# Designing a minibinder against a YhbY family RNA-binding protein

The target is a YhbY family RNA-binding protein from Candidatus Stercoripulliclostridium, possibly a single domain of it.

Target sequence: MINSRQRSELRAMANGVEAIFQIGKAGVTEALAEELVGALKARELVKITVLRTAEGTMKELMDEVCTMTGADPVSVCGRKLVIYKAPEDRSKAKIKV

The starting design is a 66-residue minibinder: PLNLSDDEIWALVKREPIAEVAKDDPAYAAEIAGSPELRAAFIRAFRENGGEFDDEFWWKVNDYLQ

Predicted starting complex, target first:
Amino acid sequence: MINSRQRSELRAMANGVEAIFQIGKAGVTEALAEELVGALKARELVKITVLRTAEGTMKELMDEVCTMTGADPVSVCGRKLVIYKAPEDRSKAKIKV
Amino acid sequence: PLNLSDDEIWALVKREPIAEVAKDDPAYAAEIAGSPELRAAFIRAFRENGGEFDDEFWWKVNDYLQ
């Protein structure tokens, strides 16, 4: 779990992250969660767009995504959510926080 | 206390959170700018969030738009 200093640093990096994942009407599916886990392993910091067709609140969807992927919540801006997961071996971390 | 009008709050909202949205989602930024319903939600969230544009502001905006 990241602390508030780490979260603040990750929020600053989030502006440079391209949102390539979407949550739509189907919500946070197992297939989407598997894709997010793979992306977190590769990139550690991931941005997700919540489409207007998605059901549930943004806060519920952030909680669900983090539960299903093991990621930490980083930020919300508009309809974008940002999540973070450090690698198991921190010596291999791409983002140093 | 700051007794900002709706128009004054809207100027702040355009200058900070809408500009931030435009970096990643210019279509949504344009939608906000053109929607009385979205404008009302942003102004309400600003007042209820004590004038701060943090994550809690966005949670409130998004809740009001449900």
């Amino acid at each position: 779990m990241i602390n508030s200093r780490q979260r603040s640093e990750l929020r600053a990096m989030a502006n440079g992250v391209e949102a390539i994942f979407q949550i739509g009407k189907a919500g946070v599916t197992e297939a989407l969660a598997e894709e997010l886990v793979g992306a977190l392993k590769a990139r550690e910091l991931v941005k997700i767009t919540v489409l207007r067709t998605a059901e549930g609140t943004m806060k519920e969807l952030m909680d669900e995504v983090c539960t299903m992927t093991g990621a930490d919540p980083v930020s919300v801006c508009g309809r974008k959510l940002v999540i973070y997961k450090a690698p198991e071996d921190r010596s291999k971390a791409k983002i140093k926080v | 206390p700051l007794n900002l009008s709706d128009d004054e709050i809207w100027a702040l909202v355009k200058r900070e959170p809408i500009a931030e949205v435009a970096k990643d989602d210019p279509a949504y930024a344009a939608e906000i700018a053109g929607s009385p319903e979205l404008r009302a939600a942003f102004i309400r969230a600003f007042r209820e969030n004590g004038g701060e544009f943090d994550d809690e502001f966005w949670w409130k905006v998004n809740d009001y738009l449900q």

The binder's fourth helix lies against a target strand and its neighboring helices. Binder D55 forms salt bridges with target R7 and R11 and rests on S75 and V76. Binder W58 covers target V76, C77 and G78, while W59 lies against M58, K59, M62, V76 and L81. Binder N62 and Q66 hydrogen-bond to the backbone of target G78 and G56, respectively. From the first two helices, binder D24 pairs with target K47, Y28 leans on R79, and E31 pairs with R52.

All structures and effects on binding described here come from a predictive model, not from laboratory measurement. Each variant is built on and compared with the working design, the best one so far.

Variant 1. The variant carrying Y28D and D55V is predicted to be detrimental. Binder Y28 had leaned on target R79, and D55 had paired with R7 and R11. Aspartate lacks the ring's broad surface and valine cannot form salt bridges, so either loss could matter. The model cannot place this variant reliably, and the starting design stays.

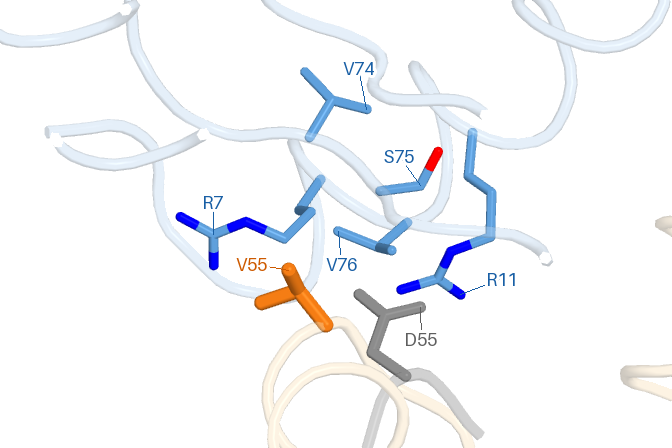
D55V beside target R7, R11 and V74 to V76, with the old side chain in gray, the new one in orange and target residues in blue. Here and below, any dashes link polar atoms that lie close in one sampled model; the description keeps to bonds found in a majority of the models.

Variant 2. Introduced together, K23M and W59Y improve the predicted affinity. Binder K23 had no lasting contact, and methionine just grazes target N15. Y59 keeps target M58, K59 and V76 but gives up M62 and L81. Elsewhere, binder D24 gains contact with target K80 and Q66 loses T57. The smaller ring may fit more easily, though neither substitution is tested alone. Both enter the working design.

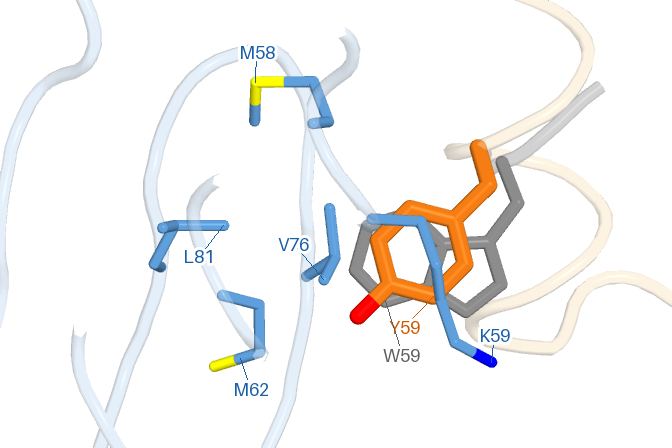
W59Y among target M58, K59, M62, V76 and L81.

Variant 3. Predicted binding under W58E and N62H is severely impaired, with no dependable placement. Binder W58 had covered target V76 to G78, and N62 had touched target M58 and bonded to the G78 backbone. Glutamate puts charge on a largely nonpolar patch, while histidine changes the hydrogen-bonding geometry. Either could be responsible.

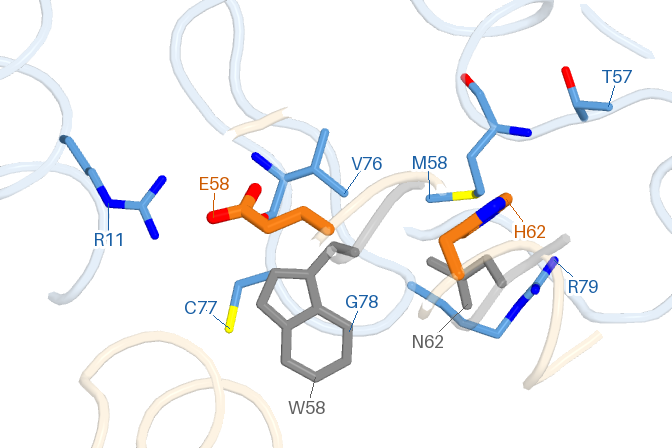
W58E and N62H, overlaid on the earlier pose, near target M58 and V76 to R79.

Variant 4. The pair E56R and Q66N is a large predicted setback, leaving the binder's position uncertain. In the working design, binder E56 forms a salt bridge with target K59, and Q66 bonds to the G56 backbone. Arginine would turn attraction into repulsion, and the shorter asparagine may not reach its partner.

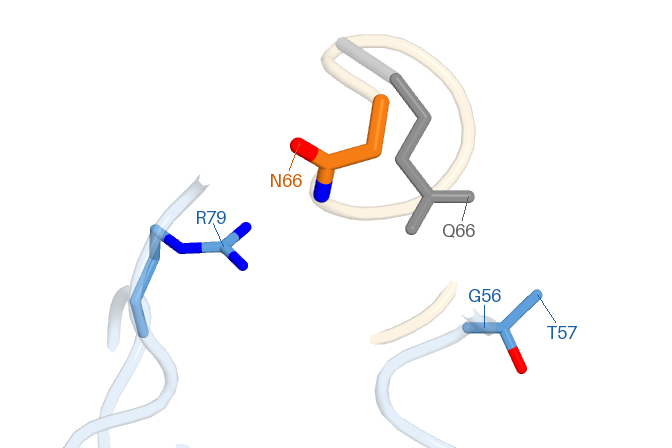
Q66N, overlaid on the earlier pose, near target G56, T57 and R79.

Variant 5. For this binder, D55Y is expected to hinder binding greatly. Binder D55 pairs with target R11, rests on S75 and V76, and hydrogen-bonds to the V76 backbone. No convincing complex emerges with tyrosine, whose ring is probably too bulky for a site where a short polar group reaches the strand.

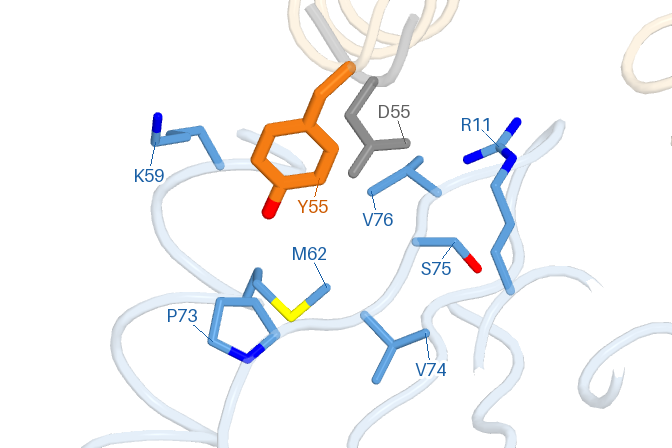
D55Y, overlaid on the earlier pose, near target R11, K59, M62 and P73 to V76.

Variant 6. The computed verdict on D24F is unfavorable. Binder D24 forms a salt bridge with target K47 and lies against K80. Phenylalanine offers these lysines no countercharge, which may explain why the model finds no clear binding arrangement.

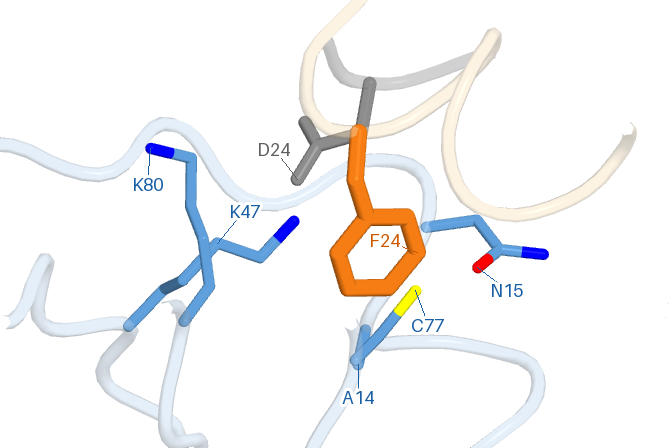
D24F near target A14, N15, K47, C77 and K80.

Variant 7. Introduced alone, D55N raises the predicted affinity. The salt bridge to target R11 becomes a hydrogen bond, contact with S75 and V76 remains, and the binder now bonds to the backbone of V74 as well as V76. An amide can both donate and accept hydrogen bonds, which plausibly suits an exposed strand edge better than a carboxylate does. N55 joins the working design.

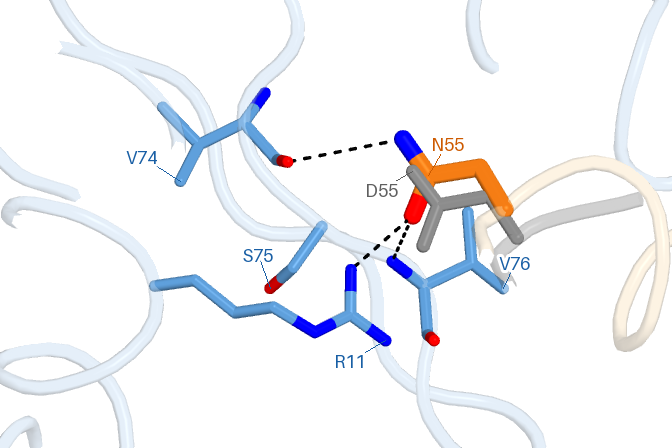
D55N beside target R11, V74, S75 and V76.

Variant 8. Modelled binding under L2S and W58M is much weaker, and the complex is poorly defined. Binder L2 sits in a loop with no regular target contact. W58, by contrast, covers target V76 to G78 and bonds to the V76 backbone. Losing that ring is the more obvious suspect, although serine could affect the binder's own fold.

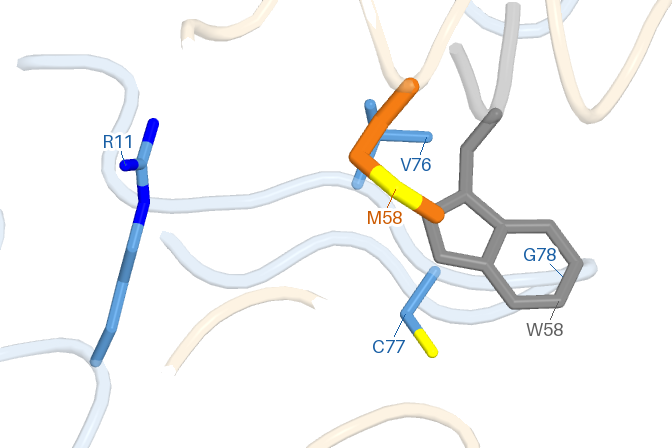
W58M beside target R11, V76, C77 and G78.

Variant 9. Together, E20S and Y59W are a major setback for predicted binding, with no trustworthy placement. Binder E20 had only brushed target R11 and C77, while Y59 had rested on target M58, K59 and V76. The starting design accommodates tryptophan here, so size alone is an incomplete explanation, and losing the acid near R11 may contribute.

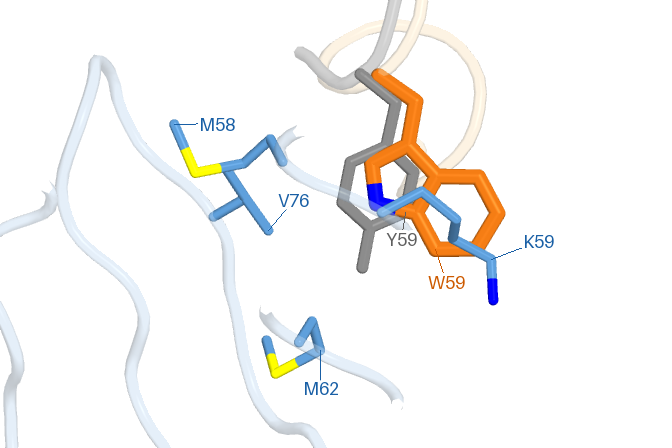
Y59W, overlaid on the earlier pose, among target M58, K59, M62 and V76.

Variant 10. Combining E20D with E56L is predicted to hinder binding sharply. At this stage binder E20 lies only at the fringe of target R11 and C77, and E56 at the fringe of K59. One acid is shortened and the other removed, and the model no longer settles on a complex. Such light contacts do not readily explain so large a loss.

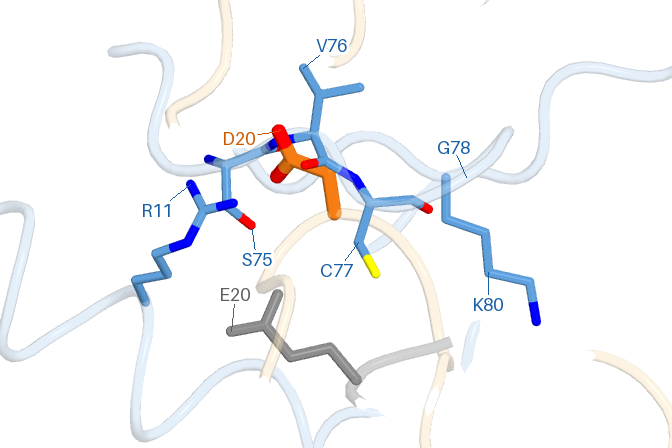
E20D, overlaid on the earlier pose, near target R11, S75 to G78 and K80.

Variant 11. The Y59E and D63L variant is computed to be strongly detrimental and cannot be positioned with confidence. Binder Y59 had supplied a ring to target M58, K59 and V76, whereas D63 had merely skimmed T57. A carboxylate against methionine and valine is the likelier problem, but the substitutions are not separated.

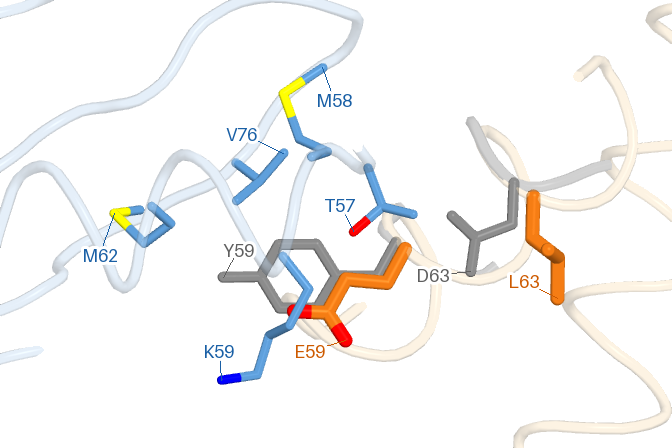
Y59E and D63L, overlaid on the earlier pose, near target T57, M58, K59, M62 and V76.

Variant 12. On its own, W58L badly compromises the predicted affinity, and no reliable complex results. Leucine is hydrophobic, but it cannot reproduce the tryptophan's hydrogen bond to target V76 and probably covers less of V76 to G78. In this working design, being nonpolar is apparently not enough.

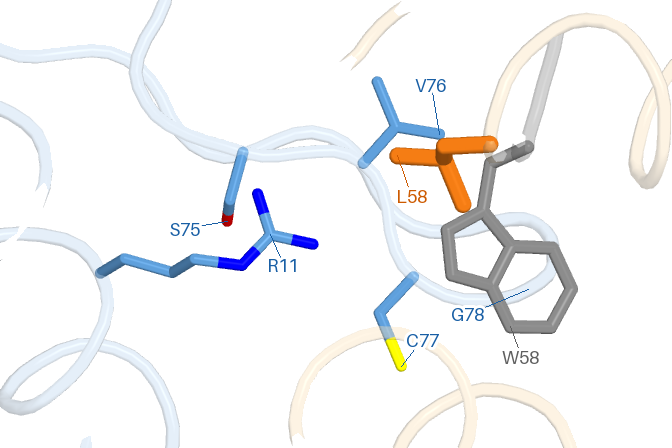
W58L, overlaid on the earlier pose, near target R11 and S75 to G78.

Variant 13. With D24F and N62Y, predicted binding is heavily impaired and the placement is doubtful. Binder D24 had paired with target K47, and N62 had touched target M58 and bonded to the G78 backbone. Both small polar groups become rings. D24F was already unfavorable alone in an earlier design, so the share due to N62Y is unclear.

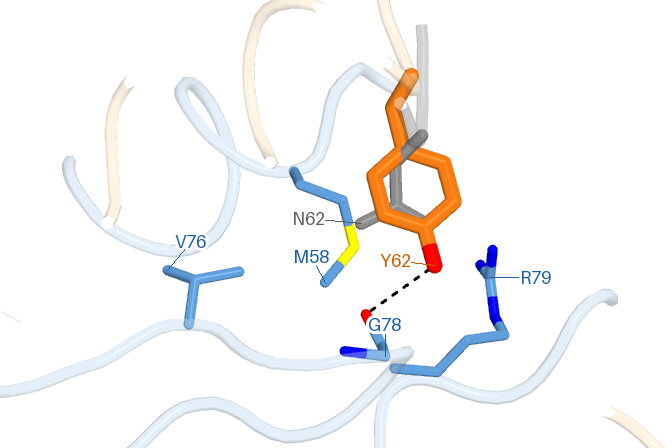
N62Y near target M58, V76, G78 and R79.

Variant 14. By itself, W58M is a large setback for modelled binding. The ring over target V76 to G78 is gone, along with its backbone hydrogen bond, and the model again cannot seat the binder securely. L2S is therefore not needed to explain the loss in variant 8.

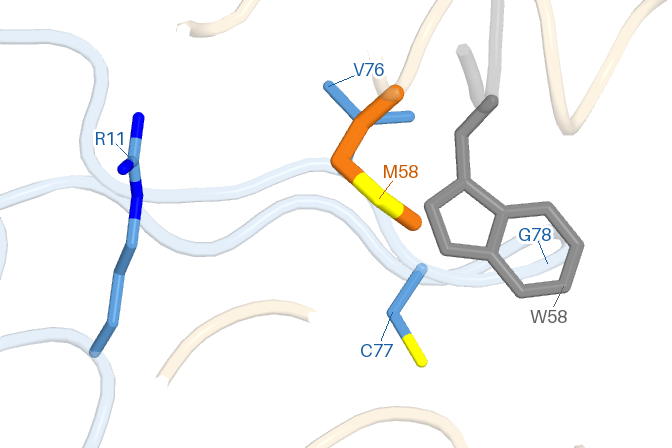
W58M near target R11 and V76 to G78.

Variant 15. The combination of V21I and W58M is predicted to help binding greatly. Binder V21 had hardly reached target C77 and G78, but isoleucine rests against both. Binder M58 keeps target V76 and G78, while losing C77 and the hydrogen bond. Binder D24 adds contact with C77 and a salt bridge to K80, and the F53 backbone bonds to target R11. Only V21I distinguishes this from variant 14, so its extra carbon probably fills space left by the tryptophan. V21I is not tested without W58M, and both enter the working design.

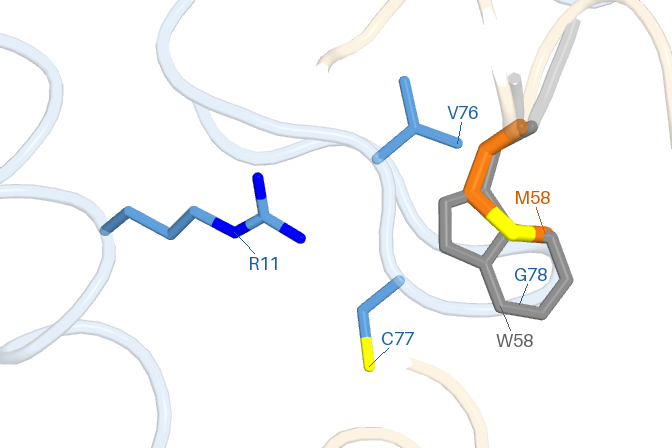
W58M against target V76, C77 and G78, with R11 nearby.

Variant 16. The predicted verdict on S5T with N55D is strongly unfavorable. Binder position 5 has no consistent target contact either way. D55 regains the salt bridge to target R11 but loses S75 and the bonds to the V74 and V76 backbone. Binder E20 gains contact with target C77, but I21 and D24 lose it, and the F53 bond to R11 disappears. As in variant 7, backbone bonding seems worth more here than charge pairing.

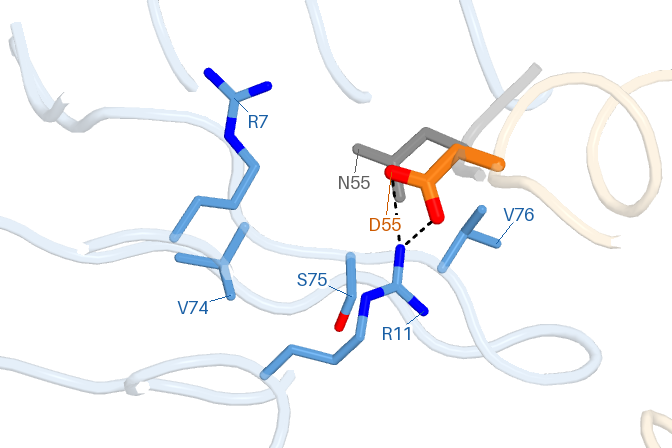
N55D beside target R7, R11, V74, S75 and V76.

Variant 17. Introduced into the binder, E56D and Y59T greatly reduce the expected affinity and leave the complex unresolved. Binder E56 had paired with target K59, and Y59 had covered target M58, K59 and V76. Both replacements are shorter, so either may fall short of its partners.

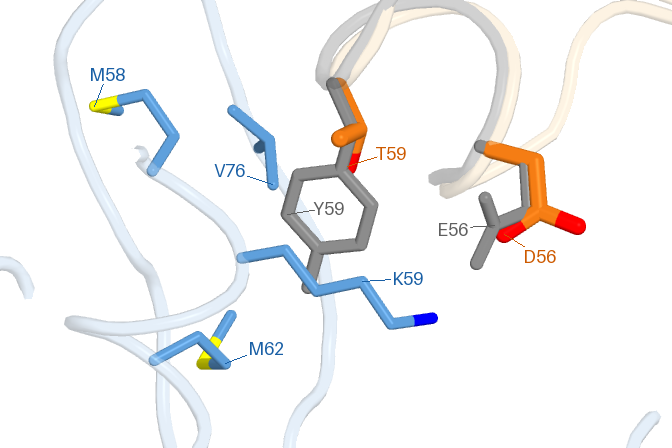
Y59T and E56D, overlaid on the earlier pose, near target M58, K59, M62 and V76.

Variant 18. Computed binding under M58W and Y59W is far worse, with no credible placement. Binder M58 had lain on target V76 and G78, and Y59 on target M58, K59 and V76. These substitutions restore the starting tryptophans, but I21 now also occupies the surface at C77 and G78, so crowding is a plausible cause.

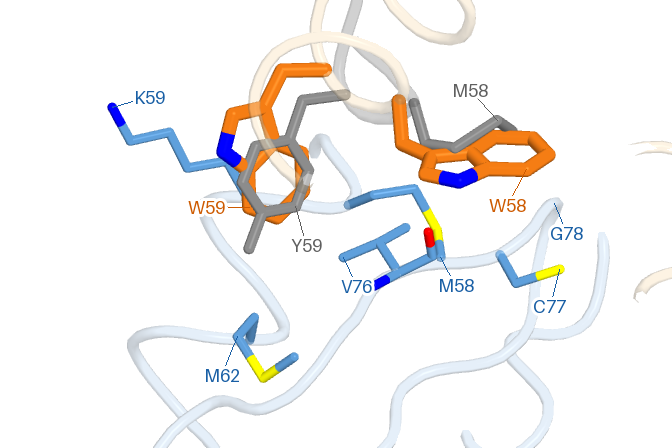
Y59W and M58W near target M58, K59, M62 and V76 to G78.

Variant 19. Together, E31D and Y59F are a setback for predicted binding. The shortened binder D31 loses the salt bridge to target R52. F59 keeps the tyrosine's partners and adds target M62. The lost bridge is the more visible explanation, though a role for the missing hydroxyl cannot be excluded.

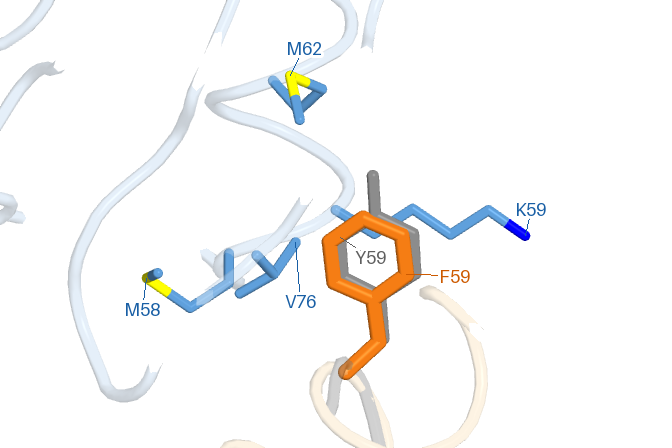
Y59F among target M58, K59, M62 and V76.

The best design overall is variant 15, which carries V21I, K23M, D55N, W58M and W59Y. It is predicted to bind far better than the starting design, with a confidently modelled interface.

Final sequence: PLNLSDDEIWALVKREPIAEIAMDDPAYAAEIAGSPELRAAFIRAFRENGGEFDNEFMYKVNDYLQ

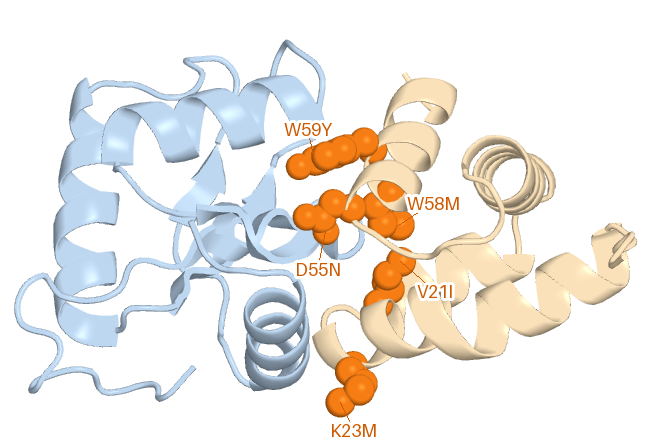
The whole final complex, with the target in pale blue, the binder in pale orange and side chains that differ from the start as orange spheres.

The predictions favor a binder that follows the target's V74 to G78 stretch closely. Binder position 55 is best served by asparagine, which bonds to the V74 and V76 backbone. Aspartate does less well, and tyrosine very poorly. Positions 21 and 58 cover V76 to G78 jointly, with isoleucine plus methionine the preferred pair. Shrinking tryptophan 58 while leaving valine at 21 is consistently unfavorable. At 59, the predictions favor an aromatic ring against target M58, K59 and V76, with tyrosine in the best design, although this position is never changed alone.

Around that center, the favored design matches the target's basic residues with acids: binder E20 with R11, D24 with K47 and K80, E31 with R52, and E56 with K59. Binder N62 and Q66 supply amides to the backbone of target G78 and G56. Of these outer positions only D24 is tested singly, so the case for the others is weaker. The predictions argue against shortening or removing these acids, putting charge on the nonpolar patch, and placing bulky rings where small polar side chains reach the target's backbone.